# Nanobody design against a Bacteroidota antibiotic biosynthesis monooxygenase

Target, an antibiotic biosynthesis monooxygenase from Bacteroidota: MDNQNKFTIIYSFKIFDNKDIEFIQCWKELTELIYKFEGSYGSKLHKVNDNLFIAYAQWPNKDVFNQSGNNLPKTANSLRQKMRECCVEIKKEFEMNSIVIDLLSDKQYNDI

Starting nanobody (numbered sequentially, not by an antibody scheme): QVQLQESGGGLVQAGGSLRLSCAKSGRTDGVVMTGWFRQAPGKEREFVAAISWITGTTNYADSVKGRFTILRDKGMNTAYLQMNSLEPEDTAVYYCAALEFSANDPFVTSFWGQGTQVTVSS

Predicted complex (target, then binder):
């Protein structure tokens, strides 16, 4: 019932040459820790090319997101350092305060 | 809060050299990398070079490889960009950035210097 109130962020990650595999591993591990300890609803990572990735991340609300980063275990520090070293730039492209309409499907229309 | 002090920009003839400096002060122990970016009029800001404070690993944009060298001096908390064989296409405002992780956003961190103008005349 609260999909309209979910806080959603789109990140872009510009990656140094030959750092994509290490980046994906670090991103995955760090994102799992954020899910476990910071109260996120998780994230999807999309590949544009070997040097550019986009993540779509969801949170219950903006207040939970704004308080994030304080509850990660110390082991996350090395993951954050390694992931940051893979990236030319990390940008928060959009903050989106609600999901207005969700029409995604796992099936094509004629396969329902 | 990390603070950045840039210096070393100026006017130089093509083929010449300049050395940019970026000194960090204040809360510096969270800074992972220092990078240089540049922006020419009417263009988007582009990456130039970066160095890790932790590993010393360097990265360069293809357009500057072989001509520019990024260095760090941990004792001085300063990163340097040595720019040799300068070309008119290198004309831009050069920005240093302290690349760190943030307590309020697990992914997004940067602090930017004020920028220093580099002008390469033919």
């Amino acid at each position: 019932m609260d999909n309209q109130n979910k806080f959603t962020i789109i990140y872009s990650f510009k990656i140094f040459d030959n750092k994509d595999i290490e980046f994906i591993q670090c991103w995955k591990e760090l994102t799992e820790l954020i899910y476990k300890f910071e109260g996120s609803y998780g994230s999807k990572l999309h590949k544009v090319n070997d040097n550019l990735f986009i993540a779509y991340a969801q949170w219950p609300n903006k207040d939970v997101f704004n308080q994030s980063g304080n509850n990660l275990p110390k082991t996350a520090n090395s993951l954050r350092q390694k992931m940051r070293e893979c990236c030319v730039e990390i940008k928060k492209e959009f903050e989106m305060n609600s999901i207005v309409i969700d029409l995604l499907s796992d099936k094509q229309y004629n396969d329902i | 809060q990390v603070q950045l002090q840039e210096s070393g920009g100026g006017l130089v003839q093509a083929g010449g050299s300049l050395r940019l400096s970026c000194a960090k002060s204040g809360r510096t122990d969270g800074v992972v990398m220092t990078g240089w970016f540049r922006q020419a009029p009417g263009k988007e800001r582009e990456f130039v070079a970066a160095i890790s404070w932790i590993t010393g690993t360097t990265n360069y944009a293809d357009s500057v490889k072989g001509r520019f060298t990024i260095l760090r001096d941990k004792g001085m908390n300063t990163a340097y960009l040595q720019m040799n064989s300068l070309e008119p296409e290198d004309t831009a405002v050069y920005y240093c950035a302290a690349l760190e992780f943030s307590a309020n956003d697990p992914f997004v961190t940067s602090f930017w210097g004020q920028g220093t103008q580099v002008t390469v005349s033919s």

The structures and effects described here come from computer modelling: they are plausible predictions, unconfirmed by experiment.

## CDR3 and CDR2

Q: What does Ala103Pro do in the binder's CDR3?

A: It is expected to leave affinity about the same, so the starting design remains the incumbent. Ala103 only grazes the target's Ser68, Gly69, Asn70 and Arg80, and proline grazes just Ser68 and Gly69. The binder's Pro106 gains contact with the target's Trp59, with no evident benefit.

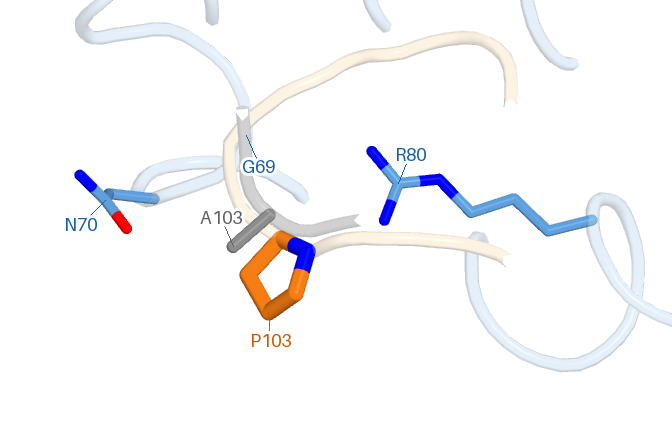
Ala103Pro near the target's Gly69, Asn70 and Arg80, with the old side chain in gray, the new one in orange and target residues in blue. Only one of the repeated predictions is pictured each time, with dashes for its possible hydrogen bonds; the text goes by what most predictions agree on, which may be fewer bonds.

Q: How does Trp53Leu/Phe107Tyr fare?

A: The pair is expected to reduce affinity and is dropped. In the incumbent, CDR2's Trp53 has no lasting target contact, while CDR3's Phe107 sits in a largely hydrophobic pocket formed by the target's Tyr11, Phe13, Trp27, Leu30, Ile34 and Met83. The new design cannot be placed reliably on the target, so there are no new contacts to explain the loss.

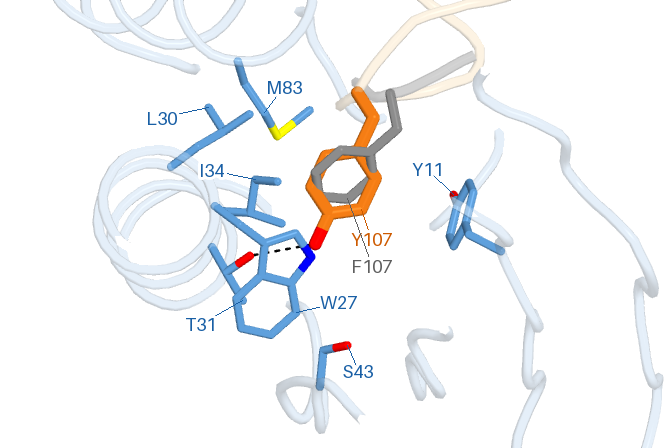
Phe107Tyr among target residues including Tyr11, Trp27, Leu30 and Met83.

Q: What about Ser52Asn/Phe107Tyr?

A: This is also expected to reduce affinity, and the incumbent stays. CDR2's Ser52 hydrogen-bonds to the target's Glu85, and the longer asparagine may not suit that geometry. The binding mode is again uncertain, however, and neither substitution can be singled out.

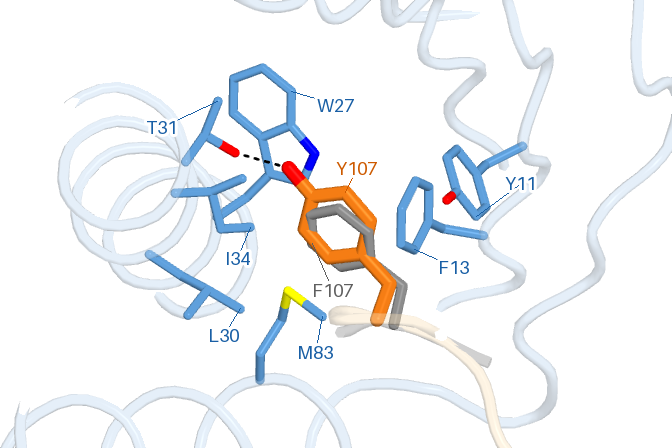
Phe107Tyr with the target's Tyr11, Phe13, Trp27, Thr31 and Ile34.

Q: What happens with Leu99Met/Phe107Tyr/Val108Tyr, all in CDR3?

A: The trio is expected to enhance affinity and becomes the incumbent. Tyr107 keeps the pocket contacts of phenylalanine except Phe13, and adds hydrogen bonds to the target's Trp27 and Thr31. Tyr108 trades valine's contact with the target's Tyr11 for Arg84 and Ile90, hydrogen-bonding to the latter's backbone. Met99 touches the target's Arg84 more lightly than leucine did.

The credit cannot be divided, but tyrosine evidently can fit at 107. The earlier losses may therefore reflect its companion substitutions.

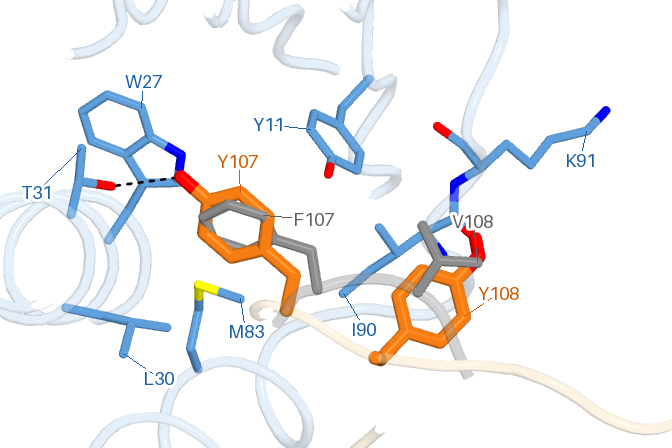
Phe107Tyr and Val108Tyr beside the target's Tyr11, Trp27, Thr31 and Ile90.

## The rim of the pocket and the neighbouring helix

Q: What is the effect of Val31Thr/Pro106Leu?

A: Together they are expected to enhance affinity, and both are carried forward. Position 31, in CDR1, makes no persistent target contact as either residue. Leu106 lies against the target's Ile34, Trp59 and Ser68, as proline did, but lacks its backbone hydrogen bond to Arg80. Nearby, the binder's Asn104 gains a hydrogen bond to the target's Asn70, while the binder's Asp105 loses one to Tyr11.

A flexible hydrophobic side chain may let CDR3 settle better on the pocket's rim, though leucine is not tested alone.

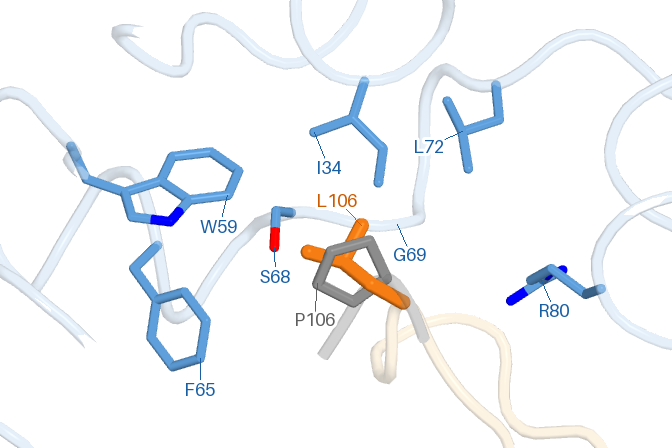
Pro106Leu next to the target's Ile34, Trp59, Ser68 and Arg80.

Q: How does the design respond to Asn59Arg/Asp105Trp?

A: Affinity is expected to fall sharply, so the incumbent is unchanged. CDR2's Asn59 rests against the target's Phe16, and the backbone of Asp105 hydrogen-bonds to the target's Arg80. Both replacements are much bulkier and could crowd the interface, but the model finds no dependable arrangement in which to check this.

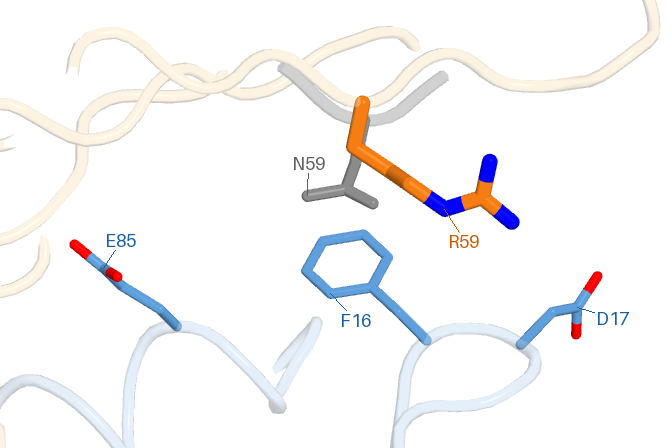
Asn59Arg near the target's Phe16, Asp17 and Glu85.

Q: What comes of Asp105Glu/Ser110Thr?

A: These conservative CDR3 substitutions are expected to enhance affinity, giving a new incumbent. Ser110 only brushes the target's Arg84, on a helix beside the pocket, whereas Thr110 hydrogen-bonds to it. Glu105 keeps the negative charge but loses the backbone bond to the target's Arg80, making only light contact there and with Ser68, Gly69 and Lys92.

The threonine bond is a plausible source of the gain, although the two effects are not separated. The gain comes despite a lost salt bridge between the binder's framework Arg45 and the target's Glu89.

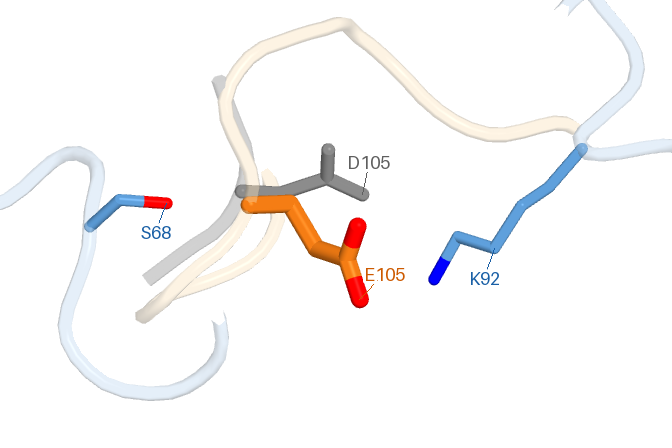
Asp105Glu with the target's Ser68 and Lys92.

Q: What does Tyr108Val, a return to the starting residue, do?

A: It is expected to enhance affinity and is kept. By now Tyr108 lies against the target's Arg80, Gln81 and Arg84. Valine retains both arginines and gives up Gln81, while the binder's Phe101 gains contact with the target's Asn77.

The smaller side chain may let CDR3 sit more snugly along this helix. A substitution that arrives in a successful group can still be worth undoing once its surroundings have changed.

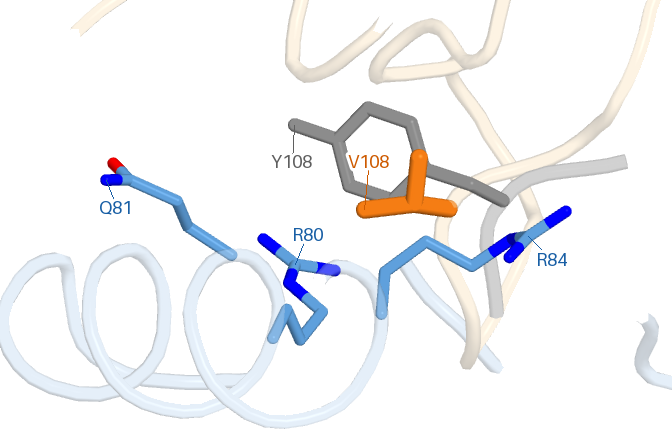
Tyr108Val alongside the target's Arg80, Gln81 and Arg84.

## The Asn70 loop and the pocket's interior

Q: Where does Ala50Leu/Asn104Ile/Glu105Arg lead?

A: A large reduction in affinity is expected, and the design is set aside. CDR2's Leu50 makes fuller contact than alanine, meeting the target's Phe16 and Val88. But Ile104, which has no polar side chain, loses asparagine's hydrogen bonds to the target's Asn70 and leans on Asn66 instead.

Glu105, whose backbone bonds to the target's Arg80 in the current incumbent, gives way to an arginine that touches Phe65 and brings positive charge close to Lys92. Lost hydrogen bonds and charge repulsion could both contribute.

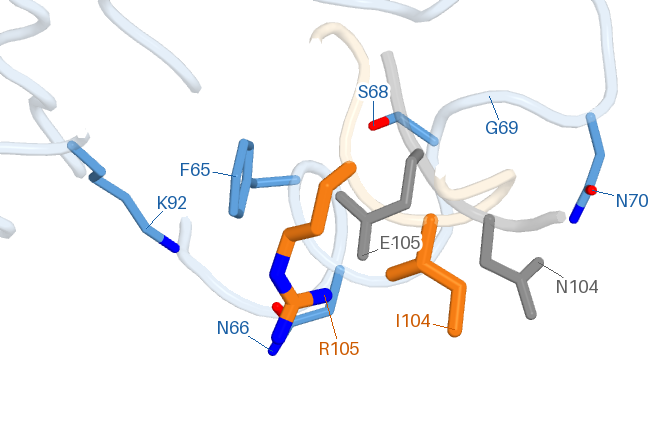
Glu105Arg and Asn104Ile near the target's Phe65, Asn66, Asn70 and Lys92.

Q: And Ser52Leu/Leu106Gln/Tyr107Phe?

A: This combination is expected to reduce affinity greatly and is not kept. No credible complex emerges, so only the old contacts offer clues. Leucine at 52 cannot make serine's hydrogen bond to the target's Glu85, and glutamine at 106 is a polar partner for the target's Ile34 and Trp59. Phenylalanine at 107 seems a less likely cause, since it fills the pocket in the starting design.

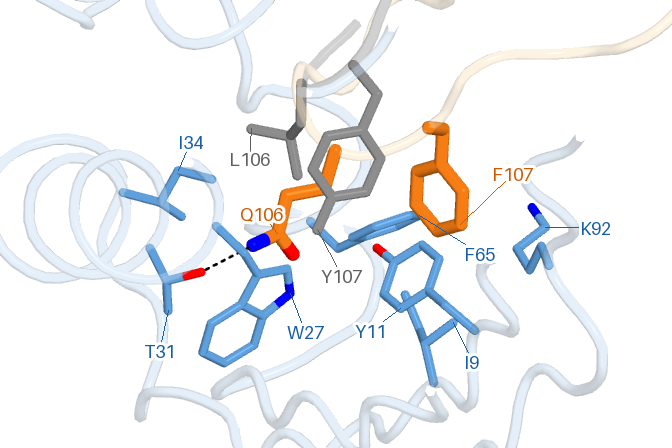
Leu106Gln and Tyr107Phe with the target's Tyr11, Trp27, Ile34 and Phe65.

Q: What does Tyr107Asp do on its own?

A: It is expected to reduce affinity severely, and tyrosine stays. In the incumbent, the ring contacts the target's Tyr11, Phe13, Leu30, Met83 and Ile90. Aspartate gives up all of these for a salt bridge with the target's Lys92. That charge pair appears to be poor compensation for vacating a hydrophobic pocket.

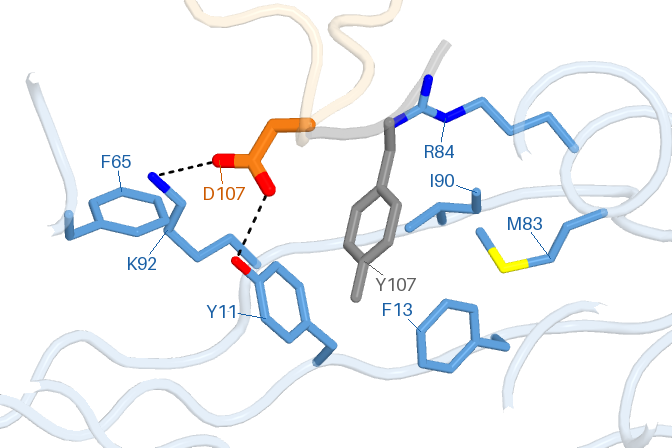
Tyr107Asp among the target's Tyr11, Phe13, Met83, Ile90 and Lys92.

Q: How does Ala103Pro behave in the current incumbent?

A: Again, affinity is expected to stay essentially unchanged, and alanine is retained. Both residues merely skim the target's Asn70. The position seems to tolerate a more rigid backbone without profiting from it.

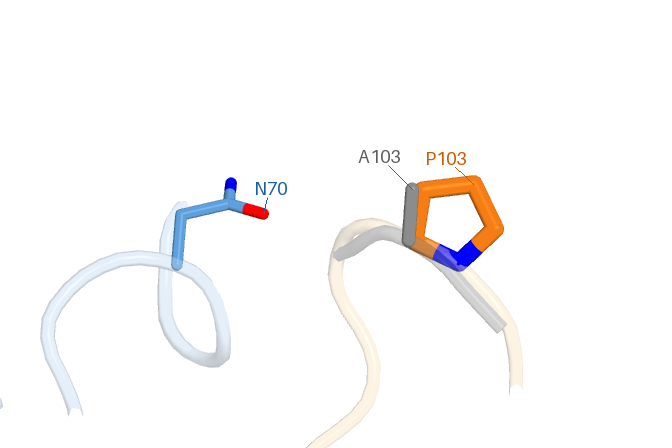
Ala103Pro beside the target's Asn70.

Q: What follows from Ala50Asp/Asn104His?

A: The pair is expected to reduce affinity substantially, leaving the incumbent in place. Asp50 makes only glancing contact with the target's Phe16, Arg84 and Cys87, and puts a charge beside an aromatic ring. His104 exchanges the hydrogen bonds to the target's Asn70 for one to the backbone of Asn66.

New salt bridges, from the binder's Arg45 and Glu105 to the target's Glu89 and Lys92 respectively, do not rescue the design. Both replacements of Asn104 lose Asn70, but each accompanies a change at 50, so either position could be responsible.

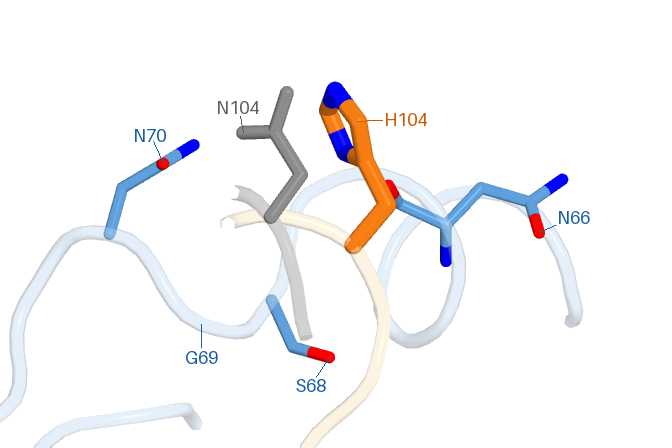
Asn104His by the target's Asn66, Ser68, Gly69 and Asn70.

## Positions 106 and 107 and their surroundings

Q: What is the result of Asn59Val/Met99Trp/Leu106Thr?

A: A steep drop in affinity is expected, and none of them is adopted. Val59 and Trp99 keep their predecessors' partners, the target's Phe16 and Arg84. Thr106 still touches the target's Ile34 and gains hydrogen bonds to Ser68 and, through its backbone, Arg80, but it loses Trp59.

The binder's Asn104 also loses its backbone bond to the target's Asn70. Poorer hydrophobic coverage at 106 may matter, as may tryptophan's bulk at 99.

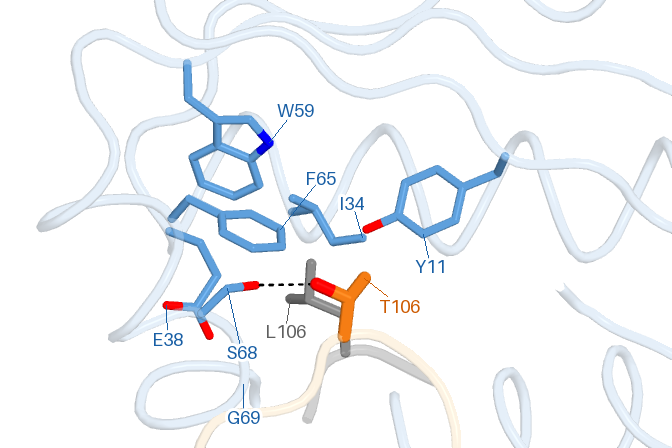
Leu106Thr with the target's Ile34, Trp59 and Ser68.

Q: How does Leu106Glu/Tyr107Trp turn out?

A: It is expected to reduce affinity markedly, so the incumbent holds. Glu106 leaves the target's Ile34, Trp59 and Ser68 for Phe65 and Lys92, forming a salt bridge with the lysine but approaching the like-charged Glu95. Trp107 hydrogen-bonds to the target's Tyr11 and keeps Leu30 and Met83, yet loses Phe13 and Ile90.

The binder's Asn104 also parts from the target's Asn70. The charge, the larger ring or both may be displacing CDR3.

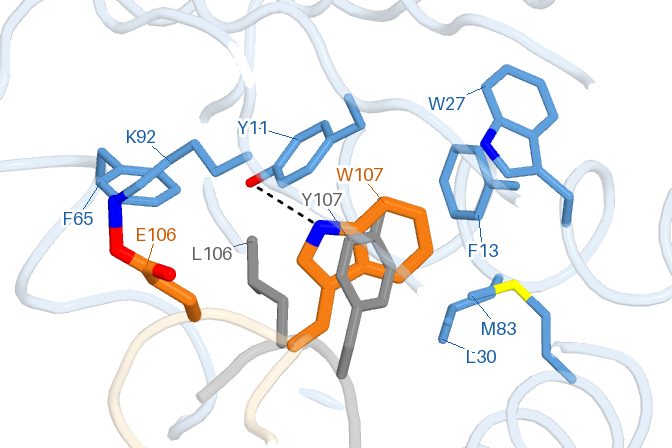
Tyr107Trp and Leu106Glu near the target's Tyr11, Leu30, Met83 and Lys92.

Q: What about Tyr107Ser alone?

A: It is expected to reduce affinity drastically and is discarded. The model cannot settle on a bound position. Serine keeps a hydroxyl but has no ring to span the target's Tyr11, Phe13, Leu30, Met83 and Ile90. Together with the aspartate result, this suggests that filling the pocket is the main job of position 107.

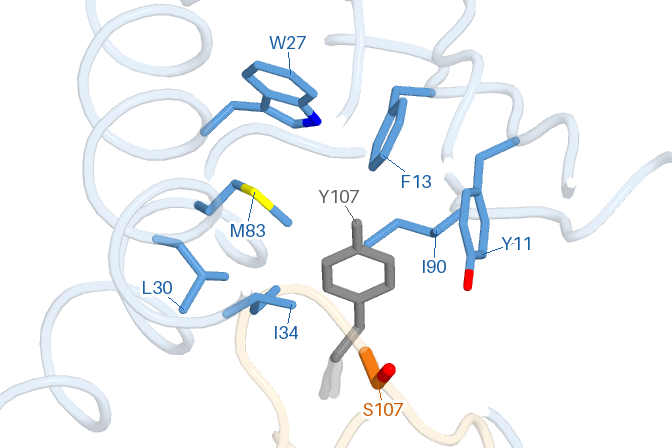
Tyr107Ser, overlaid on the incumbent's pose, with the target's Tyr11, Phe13, Leu30, Met83 and Ile90.

## The whole interface

The best design is the incumbent established by Tyr108Val. It differs from the start by Val31Thr/Leu99Met/Asp105Glu/Pro106Leu/Phe107Tyr/Ser110Thr, has a confidently modelled interface and is expected to have much higher affinity.

Final sequence: QVQLQESGGGLVQAGGSLRLSCAKSGRTDGTVMTGWFRQAPGKEREFVAAISWITGTTNYADSVKGRFTILRDKGMNTAYLQMNSLEPEDTAVYYCAAMEFSANELYVTTFWGQGTQVTVSS

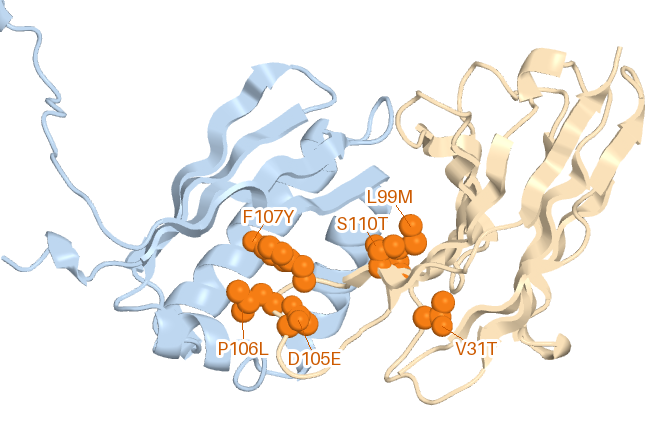
The final complex, with the target in pale blue, the binder in pale orange and side chains that differ from the start as orange spheres.

The predictions favor a CDR3 anchored by an aromatic ring at 107, tyrosine in the best design, in the target's pocket around Tyr11, Phe13, Leu30, Met83 and Ile90. Beside it, they favor hydrophobic leucine at 106 against the target's Ile34 and Trp59, and compact valine at 108 against Arg80 and Arg84. The binder's Met99 and Phe101 cover more of that helix.

Around this core, the favored designs keep modest polar side chains. The binder's Asn104, Thr110 and Ser52 hydrogen-bond to the target's Asn70, Arg84 and Glu85 respectively, and position 105 stays acidic. The binder's Phe47 and Asn59 cover the target's Phe16, while position 103 accepts alanine or proline.

The clearest thing to avoid is a small polar or charged residue at 107. On evidence from combined substitutions only, the predictions also disfavor polar residues at 106, arginine or tryptophan at 105, and replacing Ala50, Ser52, Asn59 or Asn104. Salt bridges to the target's Lys92 never make up for lost hydrophobic contact in these models.